# An antibody Fv against a Salinisphaera PIN domain protein

The target was a PIN domain-containing protein from Salinisphaera (residues given without a prefix): MSNRRAMMLIDTDVVIWATRGDASAVQTVDAIDQPALSIVTVIELMQGARDARELKELERGLDNWGVNVVPINAATGNIARDLIRDHALSDGLLLADALVAATAIHNELTLLSGNRKHFEKIQRLDFQAFMR

The starting antibody Fv (heavy chain H: and light chain L:, each numbered sequentially): VH: EVQLQESGPSLVKPSQTLSLTCSVTGDSVDLASRSWIRKFPGNKLEYMGYIRPDGSTSYHPSLKSRISITRDTSKNQYYLQLNSVTTEDTATYYCARGNLSYWGQGTSVTVSS VL: DIVLTQSPATLSVTPGDSVSLSCRASQSVGTFLHWYQQKSHESPRLLIKYINTRESGIPSRFSGSGSGTDFTLSINSVETEDFGMYFCQQDYTSNVTFGGGTKLEIK

Predicted complex (target, then binder):
């Protein structure tokens, strides 16, 4: 008998795929005992809303889901800066990904994302690749 | 609640392989990095290596030729193998999770004839 | 390897004293510097992560500070339960290292 899944931080791409009904994404997200989102993911989802109706629906969906939204603070900002120092030039790590990774690292959460390119190279990040 | 528990022999002869098991409860072994650390007589701590969720490993350079860390998700366990041990491998061995926030109780291993 | 040098090796104090423990890195470790306590016959316990963030359940008398290569663990008003070994640890690189430790003991 397998153990329950740990608390996980879910990246934007996985949330989008699950909201669009991707069966694998829905099943994976549903199996997480304590799902969490970075505030960066929430902001990215809000930026993608095409109008006020979609924005309201997103906010309502997040409230109904009851997912824990993890904020940025000074510690996560400092970790993100160090990650950028180490990975931007060598690996192309961008601001949003650095903040998401820093959030996972600081809060000891495993990050679930389809973005292997950037996240798999961060040594201190516990990363689980999502494959469609 | 996450818990880790080491098990294995307390006495190993020189030149043999030290094999230890870490039994994990409270989360799945493949959802976080899993580490082995040892404390020598005299209170020196050495990070031996870890296995990541994707199955890749990283090992202390001085151990790289003789260490192996593996896991079995069906048993929710991960393992240390240390080949060709000498008396200098006598230590307390710990398994640990992630950023070393959860540690096992430790198991004492003596390497002696 | 990044060498972490802790000083002093031993610190003898009376309960109620305030103390500072030093950890010096041979090169910058960014924010990736952490502090552990280990009492006799126990496993190490994470106290402070990422220089200055207390782990859940750690009393507010513990605090961390520093940057770059020089780091400090401070204990305000040492209690009898605080005696034991203290280690700093860096994970800036995959070659994780620990300091040699400071023994905090009762005078």
């Amino acid at each position: 008998m397998s153990n329950r899944r740990a608390m996980m931080l879910i990246d934007t791409d996985v949330v989008i795929w699950a909201t669009r009904g991707d069966a694998s994404a829905v099943q994976t997200v549903d199996a997480i005992d304590q799902p969490a989102l970075s505030i960066v993911t929430v902001i990215e989802l809000m930026q993608g809303a095409r109008d006020a109706r979609e924005l309201k629906e997103l906010e309502r969906g997040l409230d109904n889901w009851g997912v824990n939204v993890v904020p940025i603070n000074a510690a996560t900002g400092n970790i993100a800066r160090d990650l950028i120092r180490d990975h931007a030039l060598s690996d192309g790590l961008l601001l949003a990904d650095a903040l998401v990774a820093a959030t996972a690292i600081h809060n000891e959460l495993t990050l679930l994302s389809g973005n292997r390119k950037h996240f798999e190279k961060i040594q201190r990040l516990d990363f689980q690749a999502f494959m469609r | 609640e996450v818990q880790l528990q080491e098990s294995g022999p307390s006495l190993v002869k020189p030149s043999q392989t030290l094999s230890l098991t870490c039994s994990v409860t409270g989360d799945s072994v493949d959802l976080a990095s899993r580490s082995w650390i040892r404390k020598f007589p005299g209170n020196k701590l050495e990070y031996m290596g870890y296995i990541r969720p994707d199955g890749s490993t990283s090992y202390h350079p001085s151990l790289k030729s003789r260490i192996s860390i593996t896991r079995d998700t069906s048993k929710n366990q991960y393992y240390l193998q240390l080949n060709s041990v000498t008396t200098e491998d006598t230590a307390t061995y710990y398994c640990a999770r992630g950023n070393l926030s959860y540690w096992g109780q430790g198991t004492s291993v003596t390497v002696s004839s | 390897d990044i060498v972490l040098t802790q000083s002093p090796a031993t610190l003898s104090v009376t309960p109620g004293d305030s103390v500072s423990l030093s950890c010096r890195a041979s090169q910058s470790v960014g924010t990736f510097l952490h502090w552990y306590q280990q009492k006799s016959h126990e496993s190490p316990r994470l106290l402070i992560k990422y220089i200055n963030t207390r782990e859940s359940g750690i009393p507010s008398r513990f605090s961390g500070s520093g940057s770059g290569t020089d780091f400090t663990l401070s204990i305000n008003s040492v209690e009898t339960e605080d005696f034991g070994m203290y280690f700093c640890q860096q994970d800036y690189t995959s070659n994780v290292t620990f300091g040699g430790g400071t023994k905090l003991e009762i005078k």

All structures and outcomes described here were computed predictions, and binding was never measured.

## The Ile79 patch and the target's N-terminus

The first mutant combined H:Arg52Thr with L:Tyr50Phe and was predicted to weaken binding greatly. H:Arg52 had only grazed Gln123, while L:Tyr50 had rested against the target's helical residues Ile79, Ile105 and His106. The mutant could not be placed reliably on the target, so the loss of the arginine and that of the tyrosine hydroxyl could not be weighed separately. The starting design remained the running best.

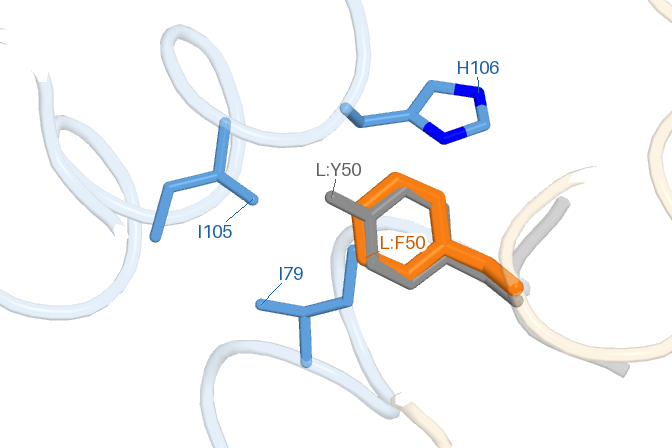
L:Tyr50Phe beside Ile79, Ile105 and His106, with the old side chain gray, the new one orange and target residues blue. Throughout, dashed lines are the polar contacts of just the one model drawn; the discussion ignores those that don't recur across predictions.

Together, H:Ser28Phe and H:Pro53Val were predicted to strengthen binding greatly. In CDR-H1, the serine's hydrogen bond to the Asn3 backbone gave way to a phenyl ring lying against Arg4, Arg5 and Ala6, although H:Asp27 lost touch with Ala6. In CDR-H2, valine extended the proline's Asp126 contact to Phe127 and Gln128. Broader packing at either site or both probably explained the gain, and both mutations were carried forward.

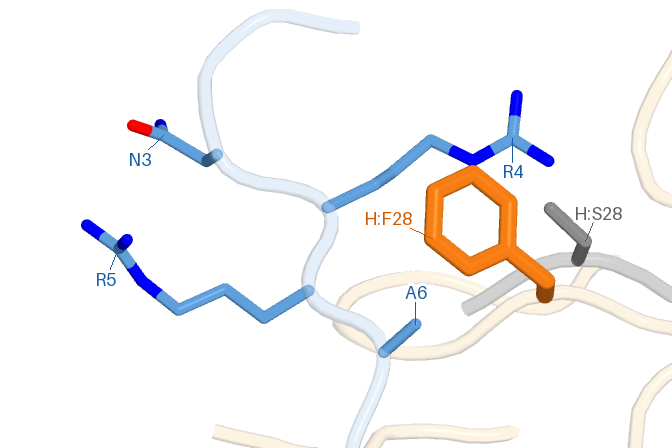
H:Ser28Phe with target residues Asn3, Arg4, Arg5 and Ala6.

L:Tyr50Val, in CDR-L2, was predicted to be harmful. In the running best, the tyrosine spanned Ile79 and Ile105. Valine reached only Ile79, and L:Tyr92 also lost its packing against Asp86. A short hydrophobic side chain apparently could not cover this patch as the ring did, so tyrosine stayed.

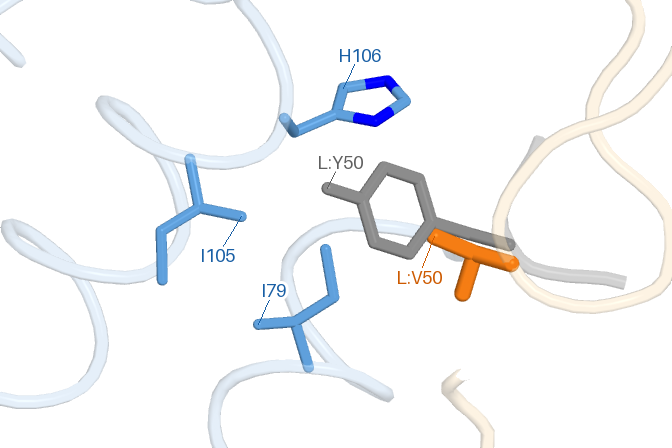
L:Tyr50Val with target residues Ile79, Ile105 and His106.

The mutant carrying H:Leu31Tyr and H:Ser33Gly was predicted to bind much more weakly. The tyrosine preserved the backbone hydrogen bond to Thr110 and added contacts with Ala6 and Met8. Glycine kept the backbone bond to Asp126 but lost the serine's side-chain bond, and L:Tyr92 again lost its Asp86 packing. Either CDR-H1 mutation could have been responsible, and neither was kept.

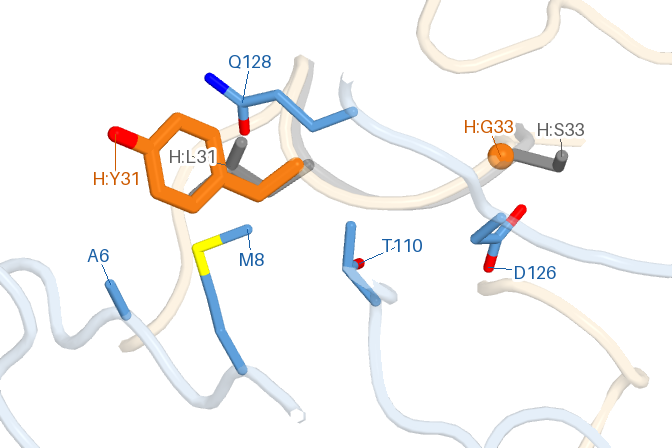
H:Leu31Tyr and H:Ser33Gly with target residues Ala6, Met8, Thr110, Asp126 and Gln128.

## Arg124, Glu108 and the packing sites

For L:Asp91Phe, in CDR-L3, the prediction was a large loss of binding. The aspartate had made only marginal contact with Arg124, and the mutant had no dependable binding geometry. Replacing a small acid near an arginine with a bulky ring may have spoiled charge or shape complementarity. The mutation was dropped.

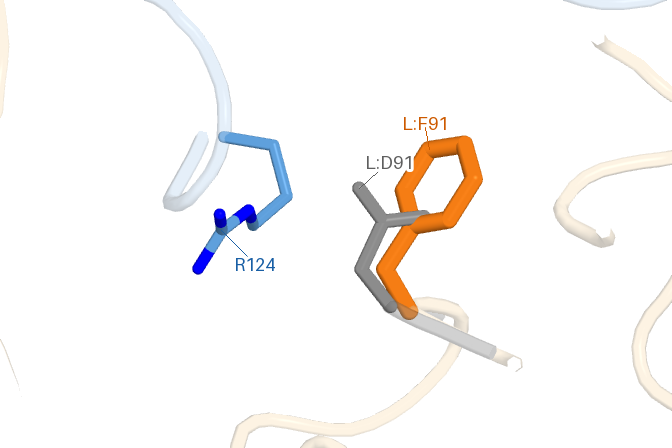
L:Asp91Phe near target Arg124, with the mutant laid onto the earlier design's pose.

H:Ser101Gly, in CDR-H3, was predicted to be harmless but brought no gain. The serine's hydrogen bond to Glu108 disappeared, while H:Leu31 picked up a contact with Ala6. That bond therefore seemed dispensable, or at least easily offset. The running best retained its serine.

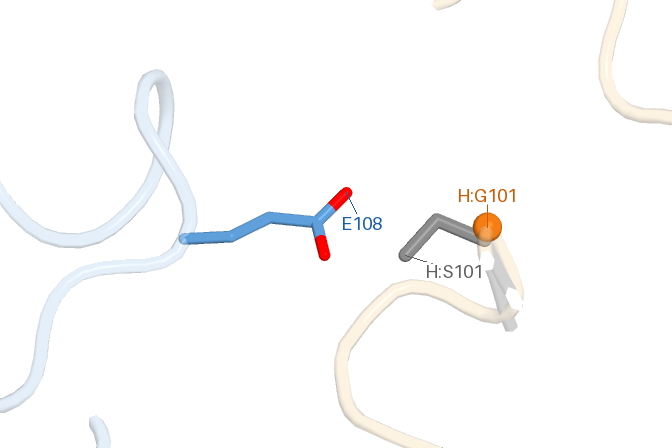
H:Ser101Gly beside target Glu108.

Pairing H:Asp27Ser with L:Tyr50Asp was predicted to weaken binding. H:Asp27 had merely brushed Arg4 and Arg5, and serine made no lasting contact. L:Asp50 still touched Ile79 and hydrogen-bonded to His106, but missed Ile105. Elsewhere, H:Arg97 gained a salt bridge to Asp126 and H:Phe28 lost Ala6. As with valine, poorer coverage of the isoleucines was a plausible cause, and the pair was discarded.

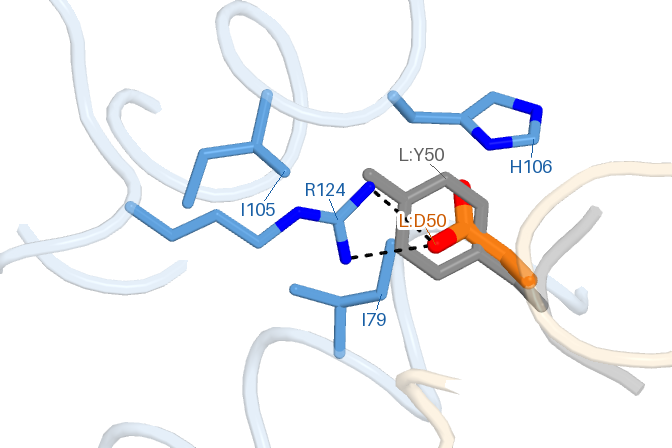
L:Tyr50Asp with target residues Ile79, Ile105, His106 and Arg124.

H:Phe28Ser with H:Val53Gly was predicted to be very harmful. These mutations removed the side chains that had covered Arg4 to Ala6 and Asp126 to Gln128, and no trustworthy complex emerged. The result supported the value of that packing without showing which site mattered more. Phenylalanine and valine stayed.

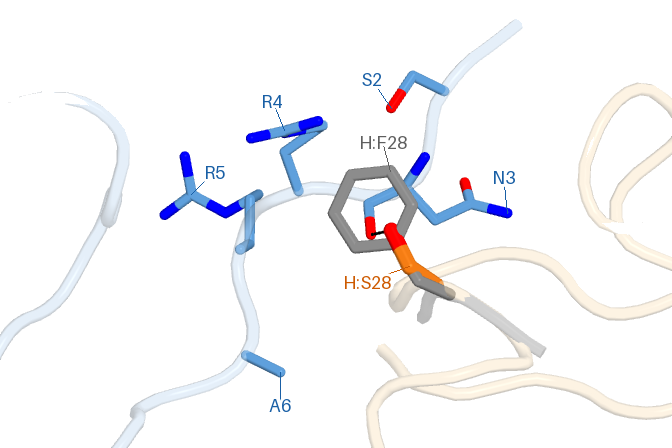
H:Phe28Ser with target residues Ser2 to Ala6.

## The Gln123 to Gln128 segment and its neighbours

The combination of H:Ser33Asn and L:Glu55Tyr was predicted to be helpful. Asparagine retained the backbone bond to Asp126 and traded the serine's side-chain bond for one to the Gln123 backbone. L:Glu55 had put a negative charge close to Glu108, whereas tyrosine lay against that acid and hydrogen-bonded to it. H:Arg97 also gained a salt bridge to Asp126, and L:Asp91 a backbone bond to Arg124. Relief of repulsion may have contributed, though neither mutation was tested alone. Both entered the running best.

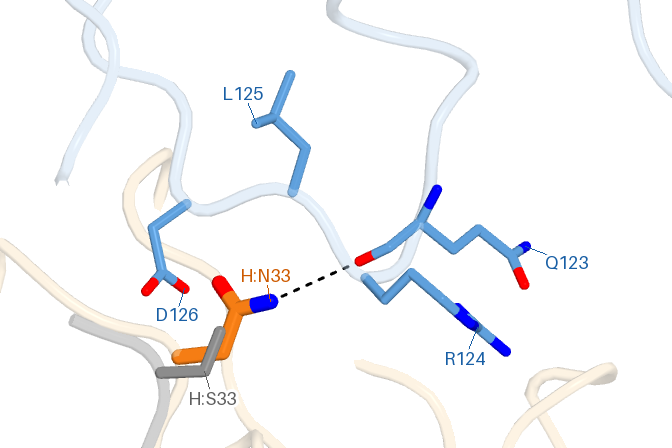
H:Ser33Asn with target residues Gln123, Arg124, Leu125 and Asp126.

H:Tyr50Phe and L:Tyr55Arg were together predicted to weaken binding sharply. H:Phe50, like the tyrosine before it, only skimmed Gln123. Despite its complementary charge, L:Arg55 found no steady partner, forfeiting the tyrosine's contacts with Glu108. H:Asn99 lost its bond to that glutamate, which paired with L:Lys49, and L:Thr31 exchanged its Ile79 contact for a hydrogen bond to Asp82. Disruption around Glu108 was a possible cause, and neither mutation was retained.

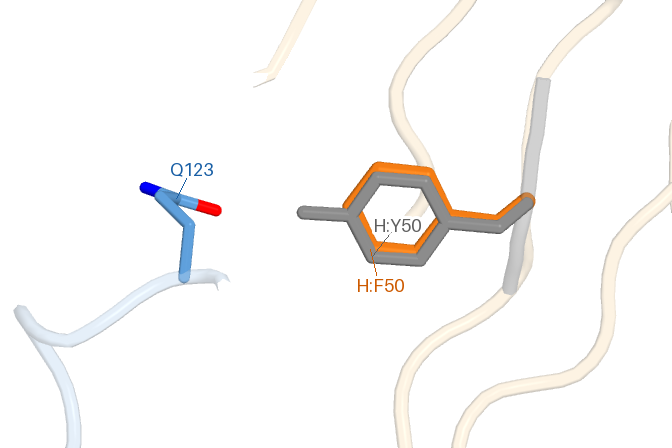
H:Tyr50Phe beside target Gln123.

With H:Ala32His and H:Val53Trp, predicted binding was essentially unchanged. Histidine packed against and hydrogen-bonded to Asp126, which alanine had scarcely reached. Tryptophan kept Phe127 but exchanged Asp126 and Gln128 for Arg116 and Glu120. H:Gly26 and H:Leu31 gained contacts, while H:Arg97 lost its Asp126 salt bridge, and both it and L:Tyr55 lost hydrogen bonds to Glu108. Gains and losses seemed to cancel, and the running best stood.

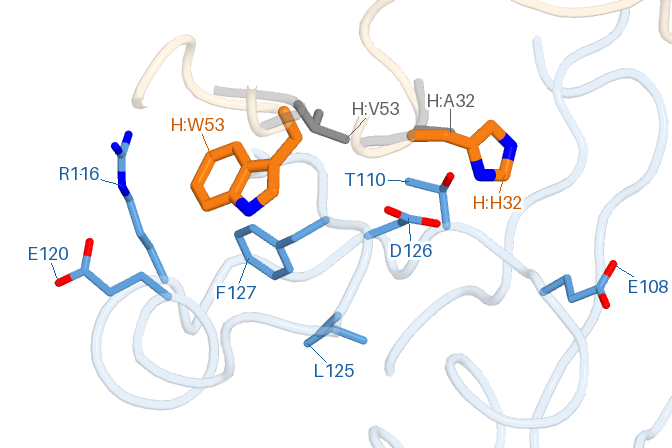
H:Val53Trp and H:Ala32His with target residues including Arg116, Glu120, Asp126 and Phe127.

H:Leu31Phe with H:Tyr102Phe was predicted to be strongly harmful. H:Phe31 kept the Thr110 backbone bond and added Arg4 and Met8 to the leucine's Ala6 contact, while H:Phe102 lost only a glancing contact with Glu108. The contacts did not explain so large a drop, and the pair was set aside.

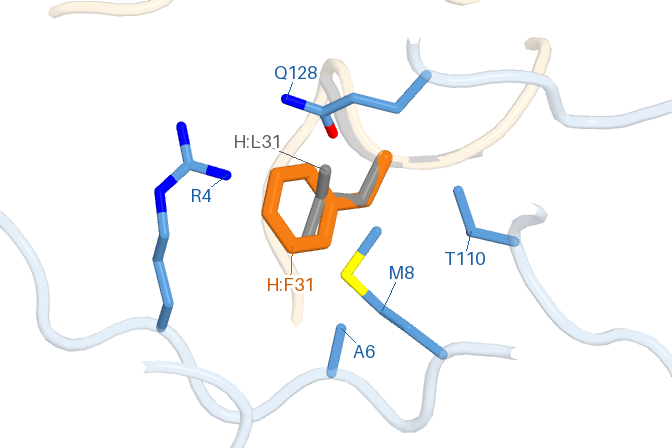
H:Leu31Phe with target residues Arg4, Ala6, Met8, Thr110 and Gln128.

## The helix bearing Asp82 and Asp86

Two adjacent CDR-L1 mutations, L:Gly30His and L:Thr31Phe, were predicted to weaken binding greatly. The glycine had lain just within reach of Asp82, while the threonine had packed against Asn78 and Ile79 and bonded to Asp82 through its backbone. The mutant's placement was uncertain. Two large side chains may have crowded the helix, and neither was kept.

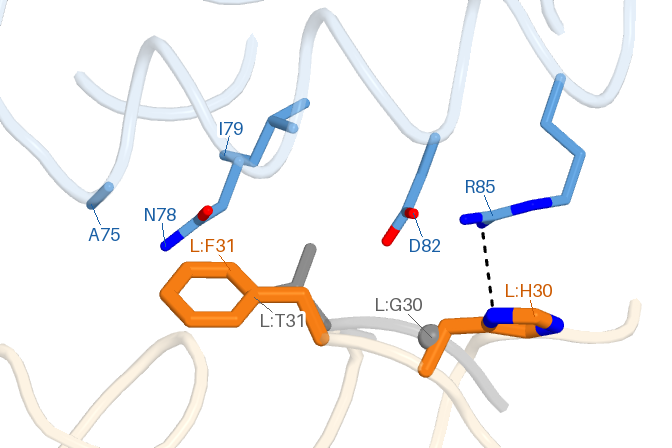
L:Thr31Phe and L:Gly30His with target residues Ala75, Asn78, Ile79, Asp82 and Arg85.

On its own, L:Tyr92Arg was predicted to strengthen binding. This CDR-L3 tyrosine had packed against and hydrogen-bonded to Asp86. Arginine formed a salt bridge there and preserved the backbone bond to Arg124. The new charge pair apparently outweighed any repulsion from nearby Arg85, and the mutant became the running best.

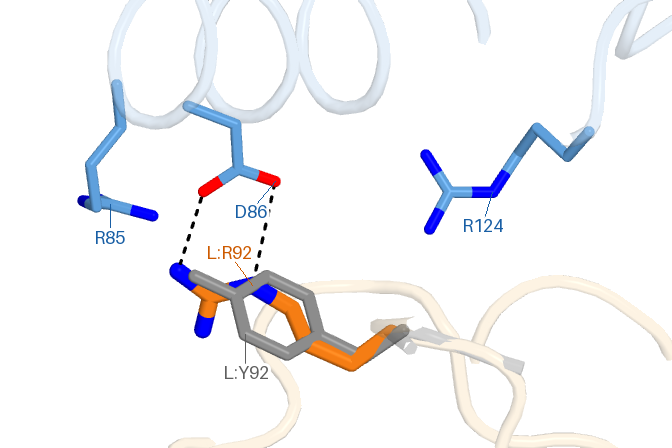
L:Tyr92Arg with target residues Arg85, Asp86 and Arg124.

H:Gly26Arg with L:Arg92Ser was predicted to be harmless, leaving binding about level. H:Arg26 stayed on the fringe of Asn3, Arg4 and Arg5, as glycine had. Serine kept the Arg124 backbone bond but shed both the Asp86 salt bridge and the like-charge approach to Arg85. L:Tyr50 lost His106, while H:Leu31, H:Asn76 and L:Thr31 gained packing against Ala6, Arg4 and Asp82, respectively. The salt bridge thus appeared replaceable in this setting, but the running best was unchanged.

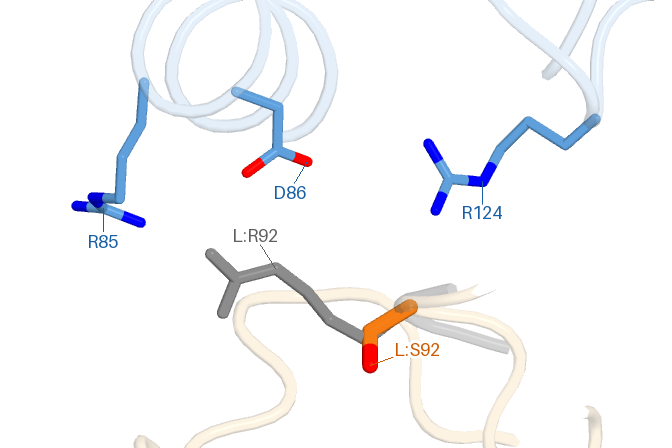
L:Arg92Ser with target residues Arg85, Asp86 and Arg124.

For H:Arg97Ile with L:Thr31Gln, much weaker binding was predicted. Isoleucine made none of the arginine's contacts with Glu108 and Asp126. The antibody adopted a different pose, with L:Gln31 meeting Val70, Pro71, His106 and Asn107 instead of Asn78, Ile79 and Asp82. Either mutation could have unsettled the earlier arrangement, and both were rejected.

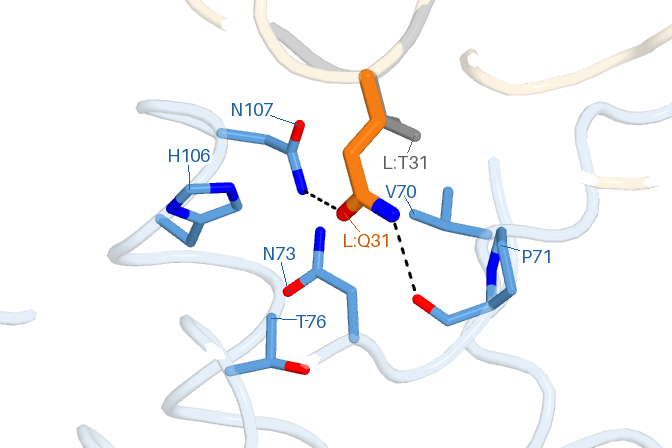
L:Thr31Gln with target residues including Val70, Pro71, His106 and Asn107, with the old binder laid onto the new pose.

L:Thr31Phe combined with L:Tyr55Leu was predicted to be harmful. Phenylalanine preserved the threonine's contacts and added Ala75, and L:Arg92 gained packing against Asp82. Leucine, however, lost hold of Glu108, and H:Arg97 lost its bond to the Glu108 backbone and its Asp126 salt bridge. Erosion of this polar network seemed the likelier cause, though the mutations were not separated. Neither was adopted.

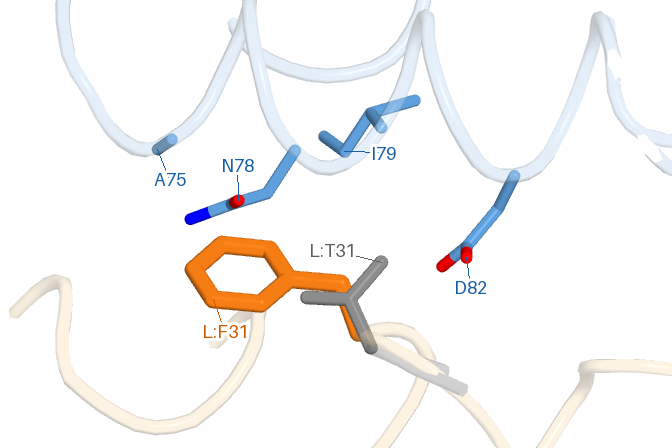
L:Thr31Phe with target residues Ala75, Asn78, Ile79 and Asp82.

## The interface as a whole

The overall best design carried H:Ser28Phe, H:Ser33Asn, H:Pro53Val, L:Glu55Tyr and L:Tyr92Arg. Its interface was modelled with confidence, and it was predicted to bind far better than the starting Fv.

Its sequence was: VH: EVQLQESGPSLVKPSQTLSLTCSVTGDFVDLANRSWIRKFPGNKLEYMGYIRVDGSTSYHPSLKSRISITRDTSKNQYYLQLNSVTTEDTATYYCARGNLSYWGQGTSVTVSS VL: DIVLTQSPATLSVTPGDSVSLSCRASQSVGTFLHWYQQKSHESPRLLIKYINTRYSGIPSRFSGSGSGTDFTLSINSVETEDFGMYFCQQDRTSNVTFGGGTKLEIK

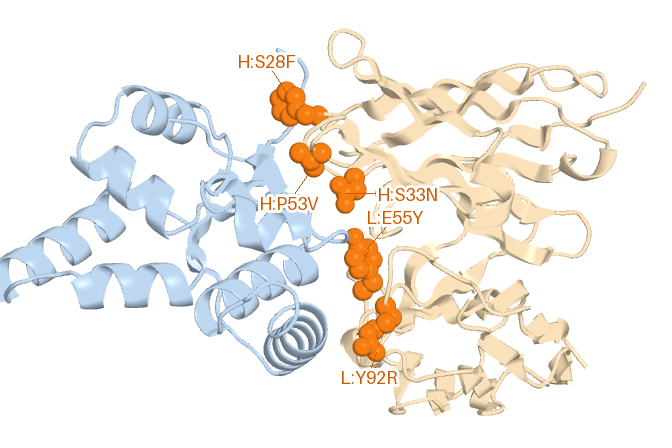
The final complex, with the target pale blue, the binder pale orange and side chains that differ from the start as orange spheres.

The predictions favored broad packing at three sites: an aromatic H:Phe28 on the target's N-terminus, a hydrophobic H:Val53 along Asp126 to Gln128, and the ring of L:Tyr50 across Ile79, Ile105 and His106. Backbone hydrogen bonds from H:Leu31, H:Asn33 and L:Thr31 held Thr110, Asp126 and Asp82, respectively, with the polar asparagine also reaching Gln123.

At the target's acids, the predictions favored hydrogen-bond donors and cations that actually reached their partners: neutral L:Tyr55 at Glu108, H:Arg97 between Glu108 and Asp126, and L:Arg92 at Asp86. The last was negotiable in one double mutant, and H:Ser101 tolerated glycine.

Single mutations argued against shrinking L:Tyr50 to valine or replacing L:Asp91 with a bulky ring. Less certainly, because the mutations came in pairs, the predictions disfavored glutamate, arginine or leucine in place of L:Tyr55, aromatic replacements for H:Leu31, larger side chains at L:Gly30 and L:Thr31, and removal of H:Arg97. Extra contacts alone did not ensure stronger predicted binding.